Nanobody candidates against a DprA winged helix domain

The target is the DprA winged helix domain-containing protein from Hydrogenophaga, and the sequence shown may be only one domain of it.

Target sequence: MLYTKTPQAWSTLPHPDVLGREAHTVILMANGRRSLRELSLLIGSDVTDLAFELCESGYLQPAAPAAQEQLLNE

Starting nanobody, the binder: EVQLVESGGGLVQAGGSLRLFCAASGFTVSDYNIAWLRQAPGKRREWVALISTKGRALYADSVKDRFTISRDNAKNTVSLQMNSLKPEDTAIYFCARLEGPRYDLWGQGTQVTVSS

Here is the predicted structure of the unmutated complex.
Amino acid sequence: MLYTKTPQAWSTLPHPDVLGREAHTVILMANGRRSLRELSLLIGSDVTDLAFELCESGYLQPAAPAAQEQLLNE
Amino acid sequence: EVQLVESGGGLVQAGGSLRLFCAASGFTVSDYNIAWLRQAPGKRREWVALISTKGRALYADSVKDRFTISRDNAKNTVSLQMNSLKPEDTAIYFCARLEGPRYDLWGQGTQVTVSS
Repeated sequence: MLYTKTPQAWSTLPHPDVLGREAHTVILMANGRRSLRELSLLIGSDVTDLAFELCESGYLQPAAPAAQEQLLNE
Repeated sequence: EVQLVESGGGLVQAGGSLRLFCAASGFTVSDYNIAWLRQAPGKRREWVALISTKGRALYADSVKDRFTISRDNAKNTVSLQMNSLKPEDTAIYFCARLEGPRYDLWGQGTQVTVSS
């Protein structure tokens, strides 16, 4: 599953203190083109549960189907 | 026992104002980020506003400049001043506590109805 930022997430980017450093970094790096495995490698820890919580709380959303199909074909 | 209780909802005409209150018990409200969310009939729950532990206020674009979130530490409450209300603001409004990125405590909600 690929994730991208919601409007709620964009409001938090200037203020890393709101969600804390790890959550802020996950949101910053979620660009619709990175898998959870790739995000975890870039961040240096398994962020699967954190990404799920961010999605449930409305900071991340699944990337559009067209973007996901494009990544899979590359 | 930890609890959030919303109040201040009601019926108001378009263009009017309401002030919602979120009373916290069992914890200190300034130790957590507190958010307001709303759910209209047949729609998903959406984020409205958040006040951080440092007092920073954030708003959804749809309510920016019309709504103001604030915190009263002496009363252990968070409030949402809603001005220039529109029928589209009709929803059940919830306050919620964040632990990190997770909403871990919810109120029961208060109904806001804006008539045209």

Everything below is computed, not measured: the structures are modelled, and each verdict comes from how a structure prediction model scores the interface, not from a laboratory assay. Residues are numbered sequentially along each chain.

1. Y103 lies in CDR3 of the binder. If the mutation Y103L is made in the starting design, which is the best design so far, does the candidate rank higher or lower? Prediction: it ranks worse, so the starting design remains the best. Before the change, Y103 hydrogen-bonds to target Q8 and packs against target S57. With L103 the model finds no placement it trusts, so no new contacts can be read. Leucine is greasy but has neither an aromatic ring nor a hydroxyl, which may be why it is a poor substitute.

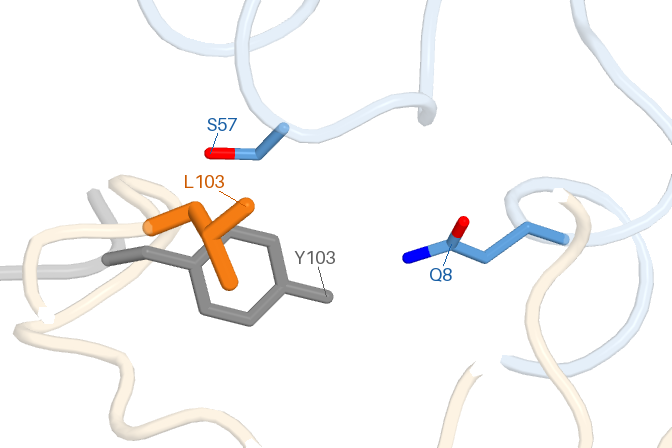
Close-up of Y103L, with the old side chain in gray, the new one in orange and target residues Q8 and S57 in blue. Dashes in these pictures mark polar contacts in a single prediction; the discussion ignores those that don't recur across predictions.

2. L58 is in CDR2 of the binder. What does the mutation L58V, a trim from one hydrophobic side chain to a smaller one, do to the starting design? Prediction: the candidate scores above it and becomes the best design so far, so V58 is carried forward. L58 packs on target T12, H15 and V18, whereas V58 packs on target S11. Nearby, the backbone of binder Y59 gains a hydrogen bond to S11. The contact list does not clearly explain the gain, though a less bulky hydrophobic group may simply fit better here.

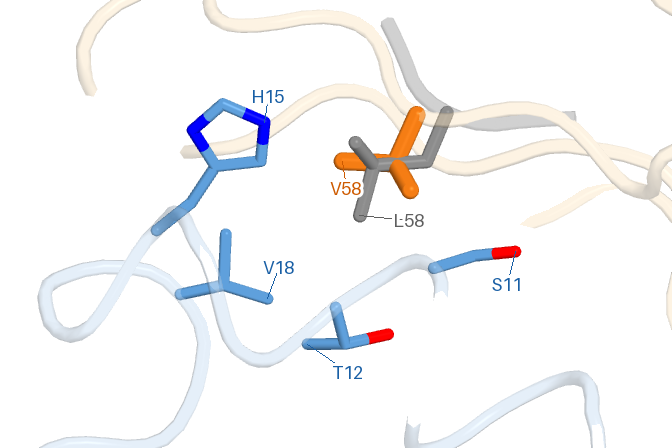
Close-up of L58V, with target residues S11, T12, H15 and V18 drawn.

3. S52 is another CDR2 residue of the binder. How does the best design so far, now carrying V58, respond to the mutation S52Q? Prediction: this is expected to be a much weaker binder, and the V58 design stays in place. S52 only grazes target D17 and V18 beforehand. Q52 leaves the model without a dependable arrangement of the two proteins. Glutamine is polar like serine but considerably larger, so size is the likelier problem.

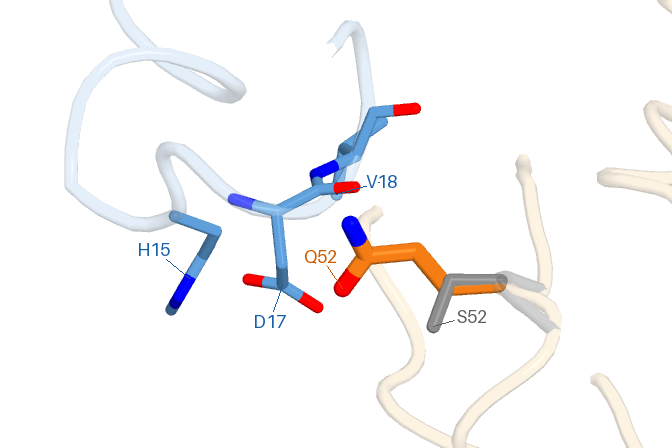
S52Q laid onto the earlier design's pose, with target residues H15, D17 and V18 drawn.

4. R56, also in CDR2, carries a positive charge. Does the mutation R56N, which removes that charge but keeps a polar group, help or hurt? Prediction: neither, as the candidate scores level with the best design so far and is not carried forward. R56 hydrogen-bonds to and packs on target H15, and forms a salt bridge with target D17. N56 keeps only a hydrogen bond to D17, while binder S52 gains a hydrogen bond to D17 and binder K54 packs on it. These new contacts may offset the lost ones.

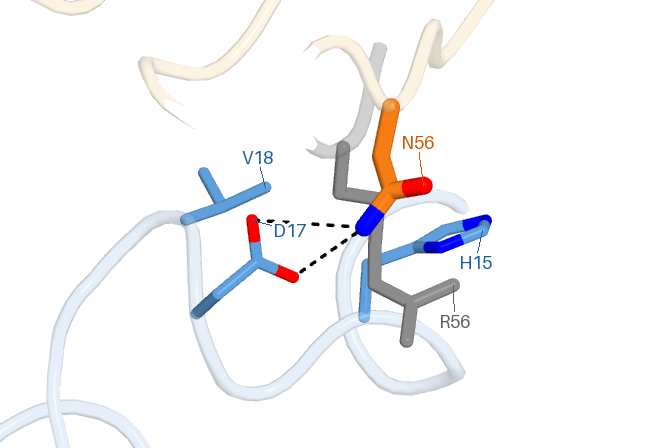
Close-up of R56N, with target residues H15, D17 and V18 drawn.

5. Return to Y103 in CDR3. What follows from the mutation Y103S, which keeps a hydroxyl but discards the ring? Prediction: the change is expected to destabilize the complex strongly, and the best design so far is unchanged. In that design Y103 packs on target S57. S103 gives no reliable pose from which to read a replacement contact. Serine is small and has no aromatic surface, so a hydroxyl alone is probably not enough.

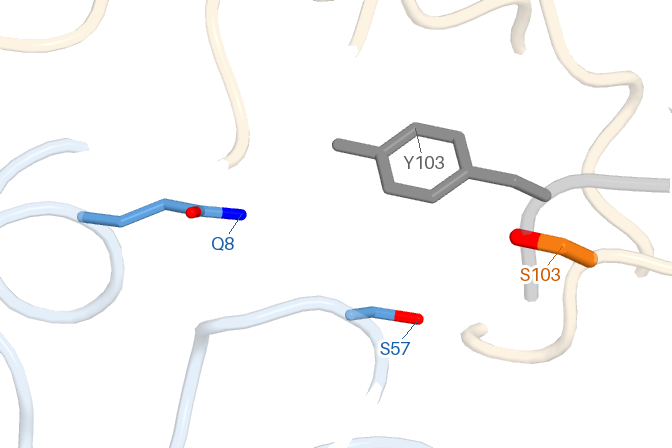
Close-up of Y103S, with target residues Q8 and S57 drawn.

6. Could a long, positively charged side chain serve at the same CDR3 position? The mutation is Y103R. Prediction: the candidate ranks far worse, and Y103 is kept. The tyrosine's packing on target S57 is not replaced by anything that can be trusted, because the modelled complex is uncertain. Arginine is large enough to reach outward, but it is charged and not aromatic, which suggests that bulk by itself does not meet the need.

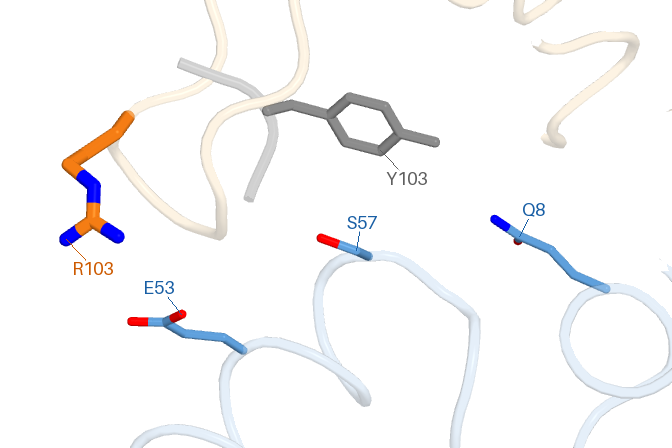
Y103R laid onto the earlier design's pose, with target residues Q8, E53 and S57 drawn.

7. R102 is the CDR3 neighbor of Y103. How does the mutation R102N, from a charged side chain to a shorter neutral one, affect the best design so far? Prediction: affinity is predicted to decrease sharply, so R102 stays. The arginine makes only slight contact with target E53 and S57, and N102 yields no pose worth interpreting. One plausible cause is the loss of a positive charge beside the acidic E53.

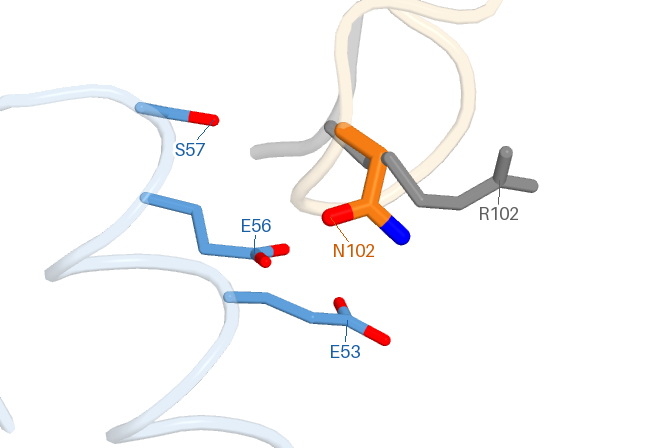
R102N laid onto the earlier design's pose, with target residues E53, E56 and S57 drawn.

8. At S52 in CDR2, does the mutation S52N, a smaller enlargement than glutamine, fare differently from the parent serine? Prediction: the candidate scores below the best design so far, which stands. On paper N52 gains much, with a hydrogen bond to the backbone of target D17 and packing on target V18, where S52 had only grazed both. Binder R56 and V58 also come to pack on V18. In exchange, binder L50 loses its packing on V18 and V58 loses its packing on target S11. The larger side chain may disturb its neighbors.

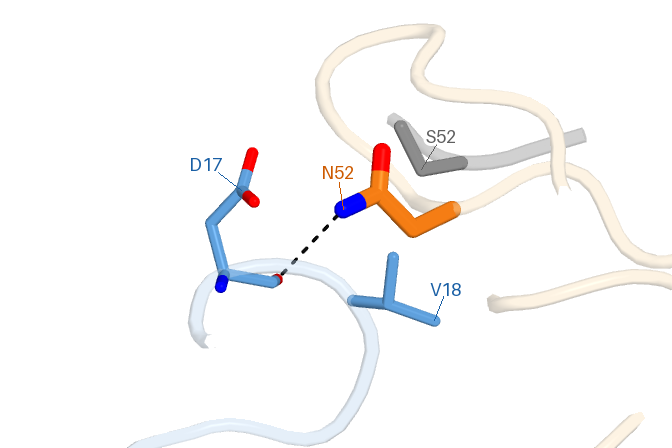
Close-up of S52N, with target residues D17 and V18 drawn.

9. N33 is the CDR1 residue of this interface. What happens with the mutation N33V, which swaps a polar side chain for a hydrophobic one? Prediction: it is expected to be a weaker binder, and N33 is retained. N33 hydrogen-bonds to the backbone of target V18, while V33 only packs on V18. Binder S52 gains a hydrogen bond to target D17, but the backbone hydrogen bond from binder Y59 to target S11 disappears. A valine side chain cannot hydrogen-bond, which probably accounts for part of the loss.

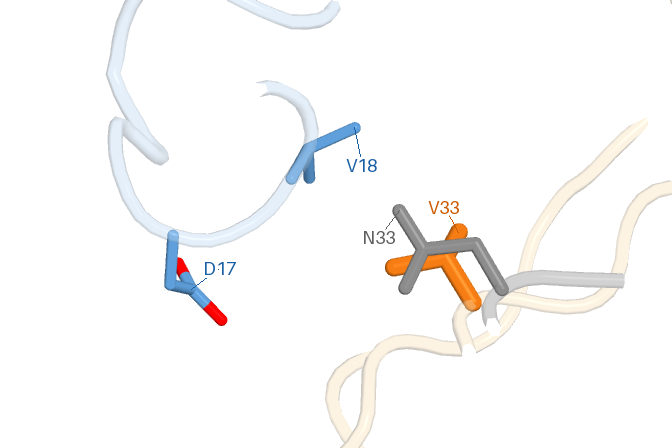
Close-up of N33V, with target residues D17 and V18 drawn.

10. V58 in CDR2 arrived with an earlier mutation. Does V58S, similar in size but polar, rank above or below the best design so far? Prediction: far below, so V58 remains. The valine packs on target S11, and with S58 the model no longer commits to a clear binding arrangement. Since serine is not much smaller than valine, the loss of hydrophobic character is a reasonable suspect.

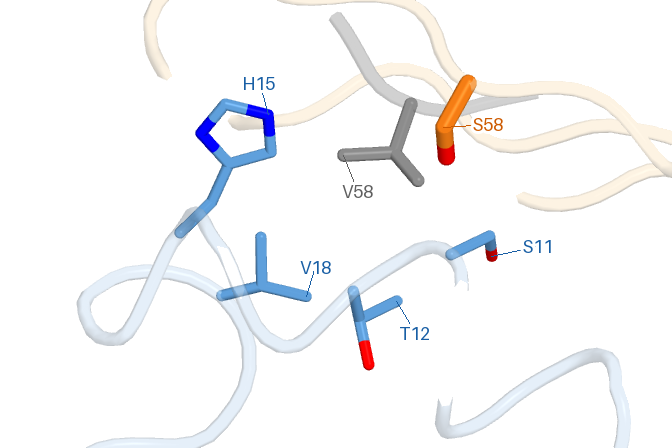
Close-up of V58S, with target residues S11, T12, H15 and V18 drawn.

11. R102 in CDR3 can also be made hydrophobic. Does the mutation R102L stabilize or destabilize the complex? Prediction: it is predicted to destabilize it, and the best design so far does not change. Here the pose can be read: R102 lightly touches target E53 and S57, and L102 lightly touches target E56 and S57. The contacts are thin in both cases, so they explain little, but leucine brings no positive charge to this acidic stretch of the target.

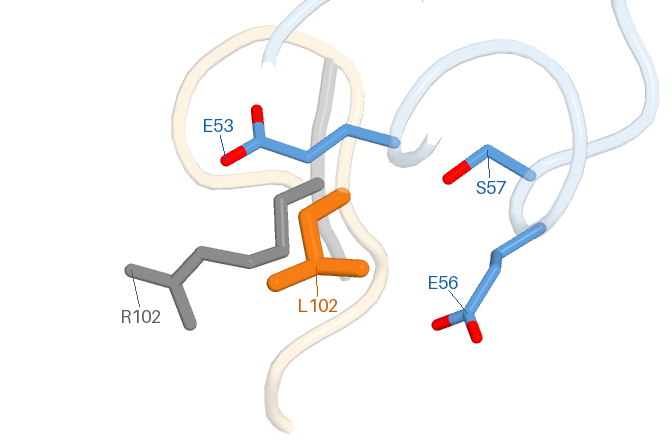
Close-up of R102L, with target residues E53, E56 and S57 drawn.

12. Back in CDR1, would the mutation N33Q, which keeps the same polar group on a longer side chain, be tolerated? Prediction: the candidate ranks far worse, and N33 stays. The asparagine's hydrogen bond to the backbone of target V18 has no visible successor, as Q33 produces no confident complex. Glutamine could in principle form such a bond, so its extra length is the likely difficulty.

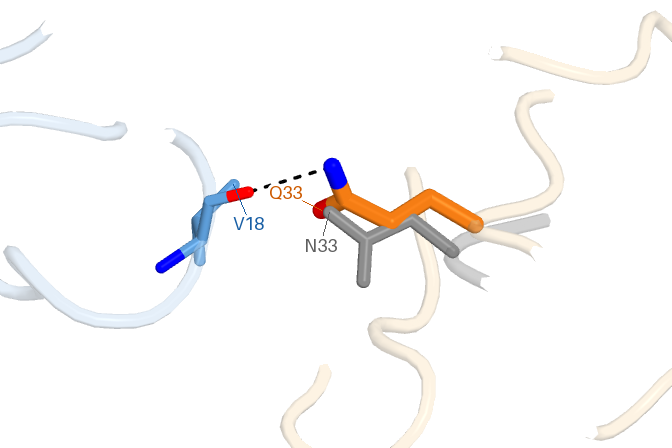
Close-up of N33Q, with target residue V18 drawn.

13. P101 sits in CDR3 of the binder. What does the mutation P101G, which removes the side chain altogether, do to the best design so far? Prediction: predicted affinity decreases greatly, and P101 is kept. The proline packs on target L54, and its backbone hydrogen-bonds to target S57. For G101 the model cannot settle the pose. Glycine has no side chain to pack on a leucine, which fits the result.

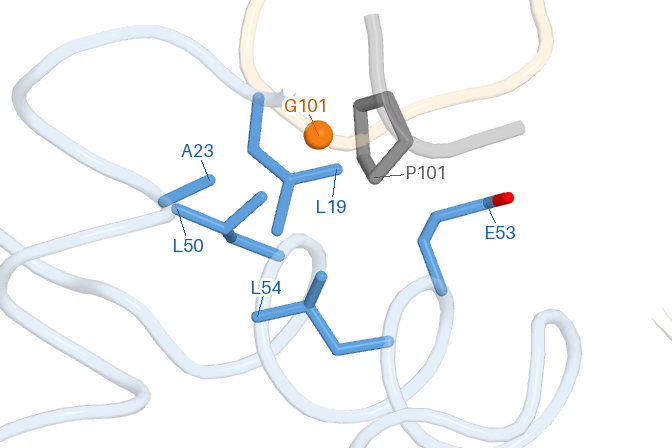
Close-up of P101G, with target residues L19, A23, L50, E53 and L54 drawn.

14. Can an aromatic residue take over at R102 in CDR3? The mutation is R102Y. Prediction: this candidate is expected to bind much more weakly, leaving R102 in place. The arginine's light contact with target E53 and S57 gives way to a model too uncertain to interpret. Tyrosine is large and can hydrogen-bond, but it lacks arginine's positive charge, as do the other replacements tried here.

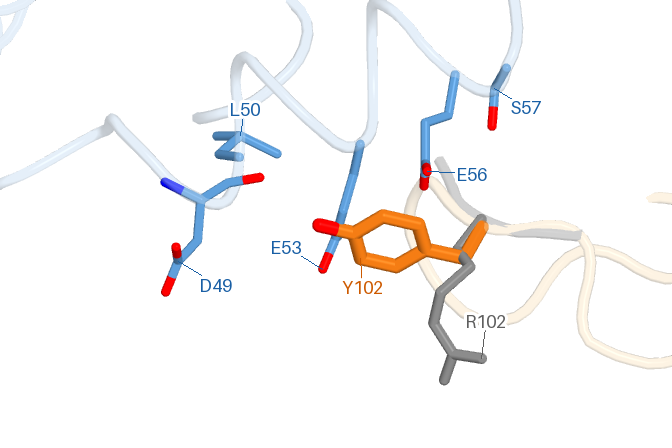
R102Y laid onto the earlier design's pose, with target residues D49, L50, E53, E56 and S57 drawn.

15. At Y103 in CDR3, how does the mutation Y103N, to a compact polar side chain, compare with the tyrosine? Prediction: it scores far below, and the best design so far holds. Y103 packs on target S57, and N103 comes with no trustworthy contacts of its own. Asparagine can hydrogen-bond but has no aromatic ring, so polarity without the ring again appears insufficient.

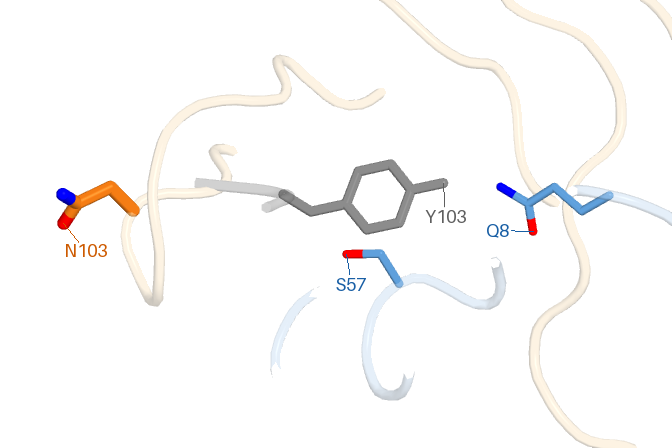
Y103N laid onto the earlier design's pose, with target residues Q8 and S57 drawn.

16. R56 in CDR2 can also be replaced by a short side chain that has both a hydroxyl and a methyl group. Where does the mutation R56T rank? Prediction: it ranks better and becomes the best design so far, so T56 now joins V58. R56 hydrogen-bonds to and packs on target H15 and forms a salt bridge with target D17. T56 packs on H15 and V18 of the target and hydrogen-bonds to D17, while binder S52 gains packing on V18. Threonine's mix of polar and nonpolar character may suit this mixed surface.

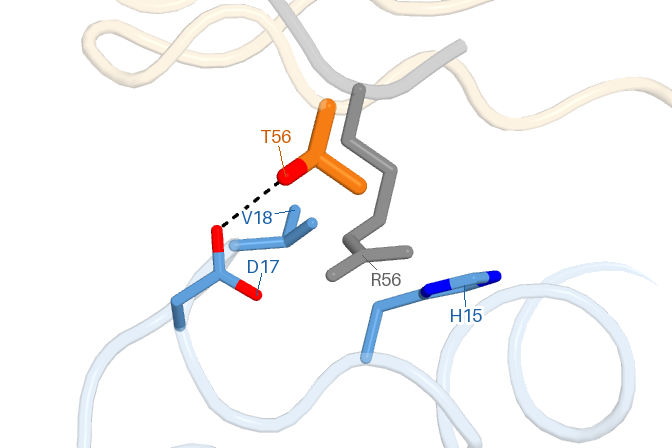
Close-up of R56T, with target residues H15, D17 and V18 drawn.

17. The design has changed since Y103L was first tried. With V58 and T56 present, what does the same CDR3 mutation do? Prediction: it is predicted to destabilize the complex severely, and Y103 is retained. This time there is a pose to inspect: Y103 packs on target S57, but L103 hardly reaches it. The smaller leucine, with no ring or hydroxyl, seems to leave this contact largely unfilled.

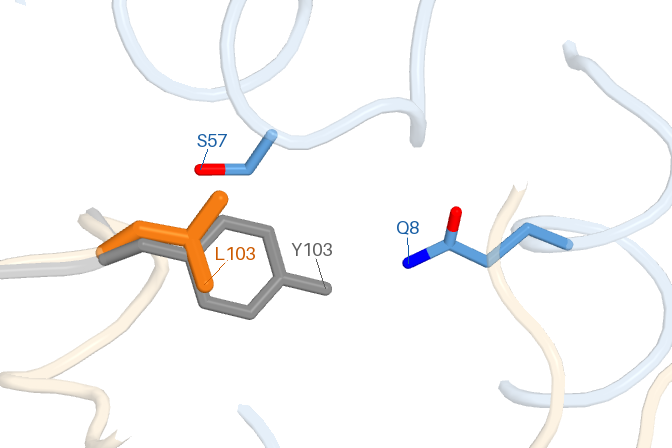
Close-up of Y103L in the later design, with target residues Q8 and S57 drawn.

18. L98 is at the start of the binder's CDR3 contacts. Does the mutation L98Q, from hydrophobic to polar, raise or lower the ranking? Prediction: predicted affinity increases, and Q98 is carried forward with V58 and T56 as the best design so far. L98 merely brushes target Y59, whereas Q98 hydrogen-bonds to it. Elsewhere, binder P101 gains packing on target E53, and binder Y103 gains a hydrogen bond to target Q8. A polar side chain that can bond with the tyrosine is a likely part of the gain.

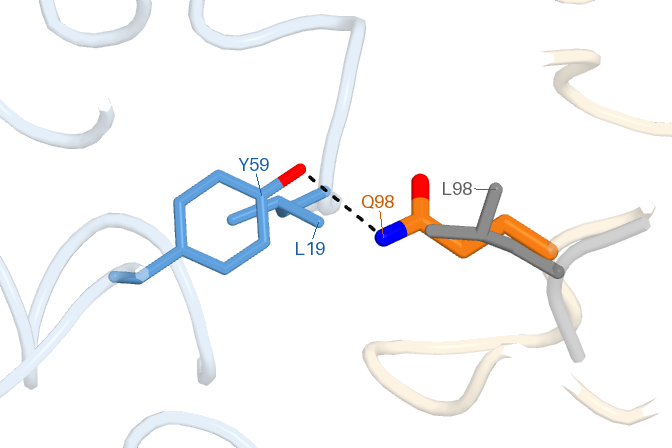
Close-up of L98Q, with target residues L19 and Y59 drawn.

19. At P101 in CDR3, does the mutation P101H, to a larger ring that can hydrogen-bond, improve on the proline? Prediction: no, the candidate ranks worse, and P101 stays. P101 packs on target L50, E53 and L54, with a backbone hydrogen bond to target S57. H101 keeps that backbone bond, adds a hydrogen bond to the backbone of target L19, and packs on target L19, A23, L50 and L54. However, contact with E53 is lost, as is binder Y103's hydrogen bond to target Q8. The added contacts do not explain the lower rank, but the lost ones may contribute.

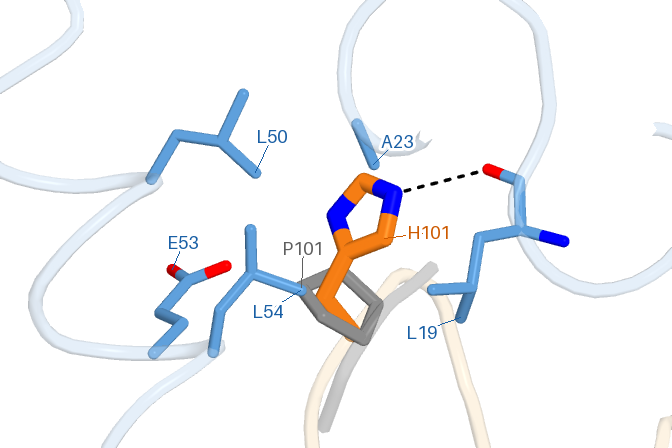
Close-up of P101H, with target residues L19, A23, L50, E53 and L54 drawn.

The best design overall is the starting nanobody with L58V/R56T/L98Q, and it ranks far better than the start. Each of the three mutations was tested singly on the design of its moment, and each raised the predicted ranking there.

Final design: EVQLVESGGGLVQAGGSLRLFCAASGFTVSDYNIAWLRQAPGKRREWVALISTKGTAVYADSVKDRFTISRDNAKNTVSLQMNSLKPEDTAIYFCARQEGPRYDLWGQGTQVTVSS

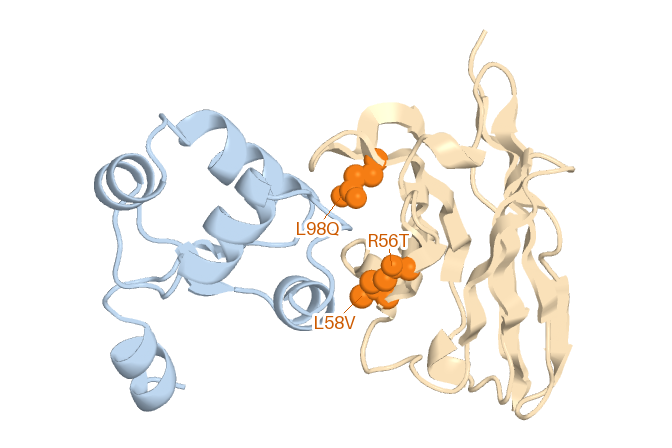
The whole final complex, with the target in pale blue, the binder in pale orange and the side chains that differ from the start as orange spheres.

What this target wants from a binder, as far as the predictions go, is a set of well-fitted side chains more than a large number of contacts. In CDR3, they favor tyrosine at 103, beside target Q8 and S57; leucine, serine, arginine and asparagine all rank lower, so an aromatic ring with a hydroxyl looks important. Position 101 favors the compact proline against target L50, E53 and L54, over both the bare glycine and the larger histidine. Position 102 favors arginine near the acidic E53, and the three neutral replacements all lose; lysine was not tried, so the role of charge remains an inference. Position 98 favors glutamine, which can hydrogen-bond to target Y59.

In CDR1, position 33 favors a short polar side chain: asparagine reaches the backbone of target V18, while valine cannot bond and glutamine is probably too long. In CDR2, position 52 favors small serine near target D17 and V18 over asparagine or glutamine. Position 58 favors a modest hydrophobic group, with valine above leucine and serine far behind. Position 56 is more forgiving: asparagine matches arginine, and threonine surpasses it, so a positive charge facing D17 is not essential there. W47, L50 and K54 of the binder also touch the target in the final model, but they were never varied, so their importance is untested.

The predictions therefore advise against enlarging S52 or N33, making position 58 polar, stripping the ring from Y103 or neutralizing R102. They also caution against judging a mutation by its new contacts alone, since S52N and P101H both gain contacts and still rank worse.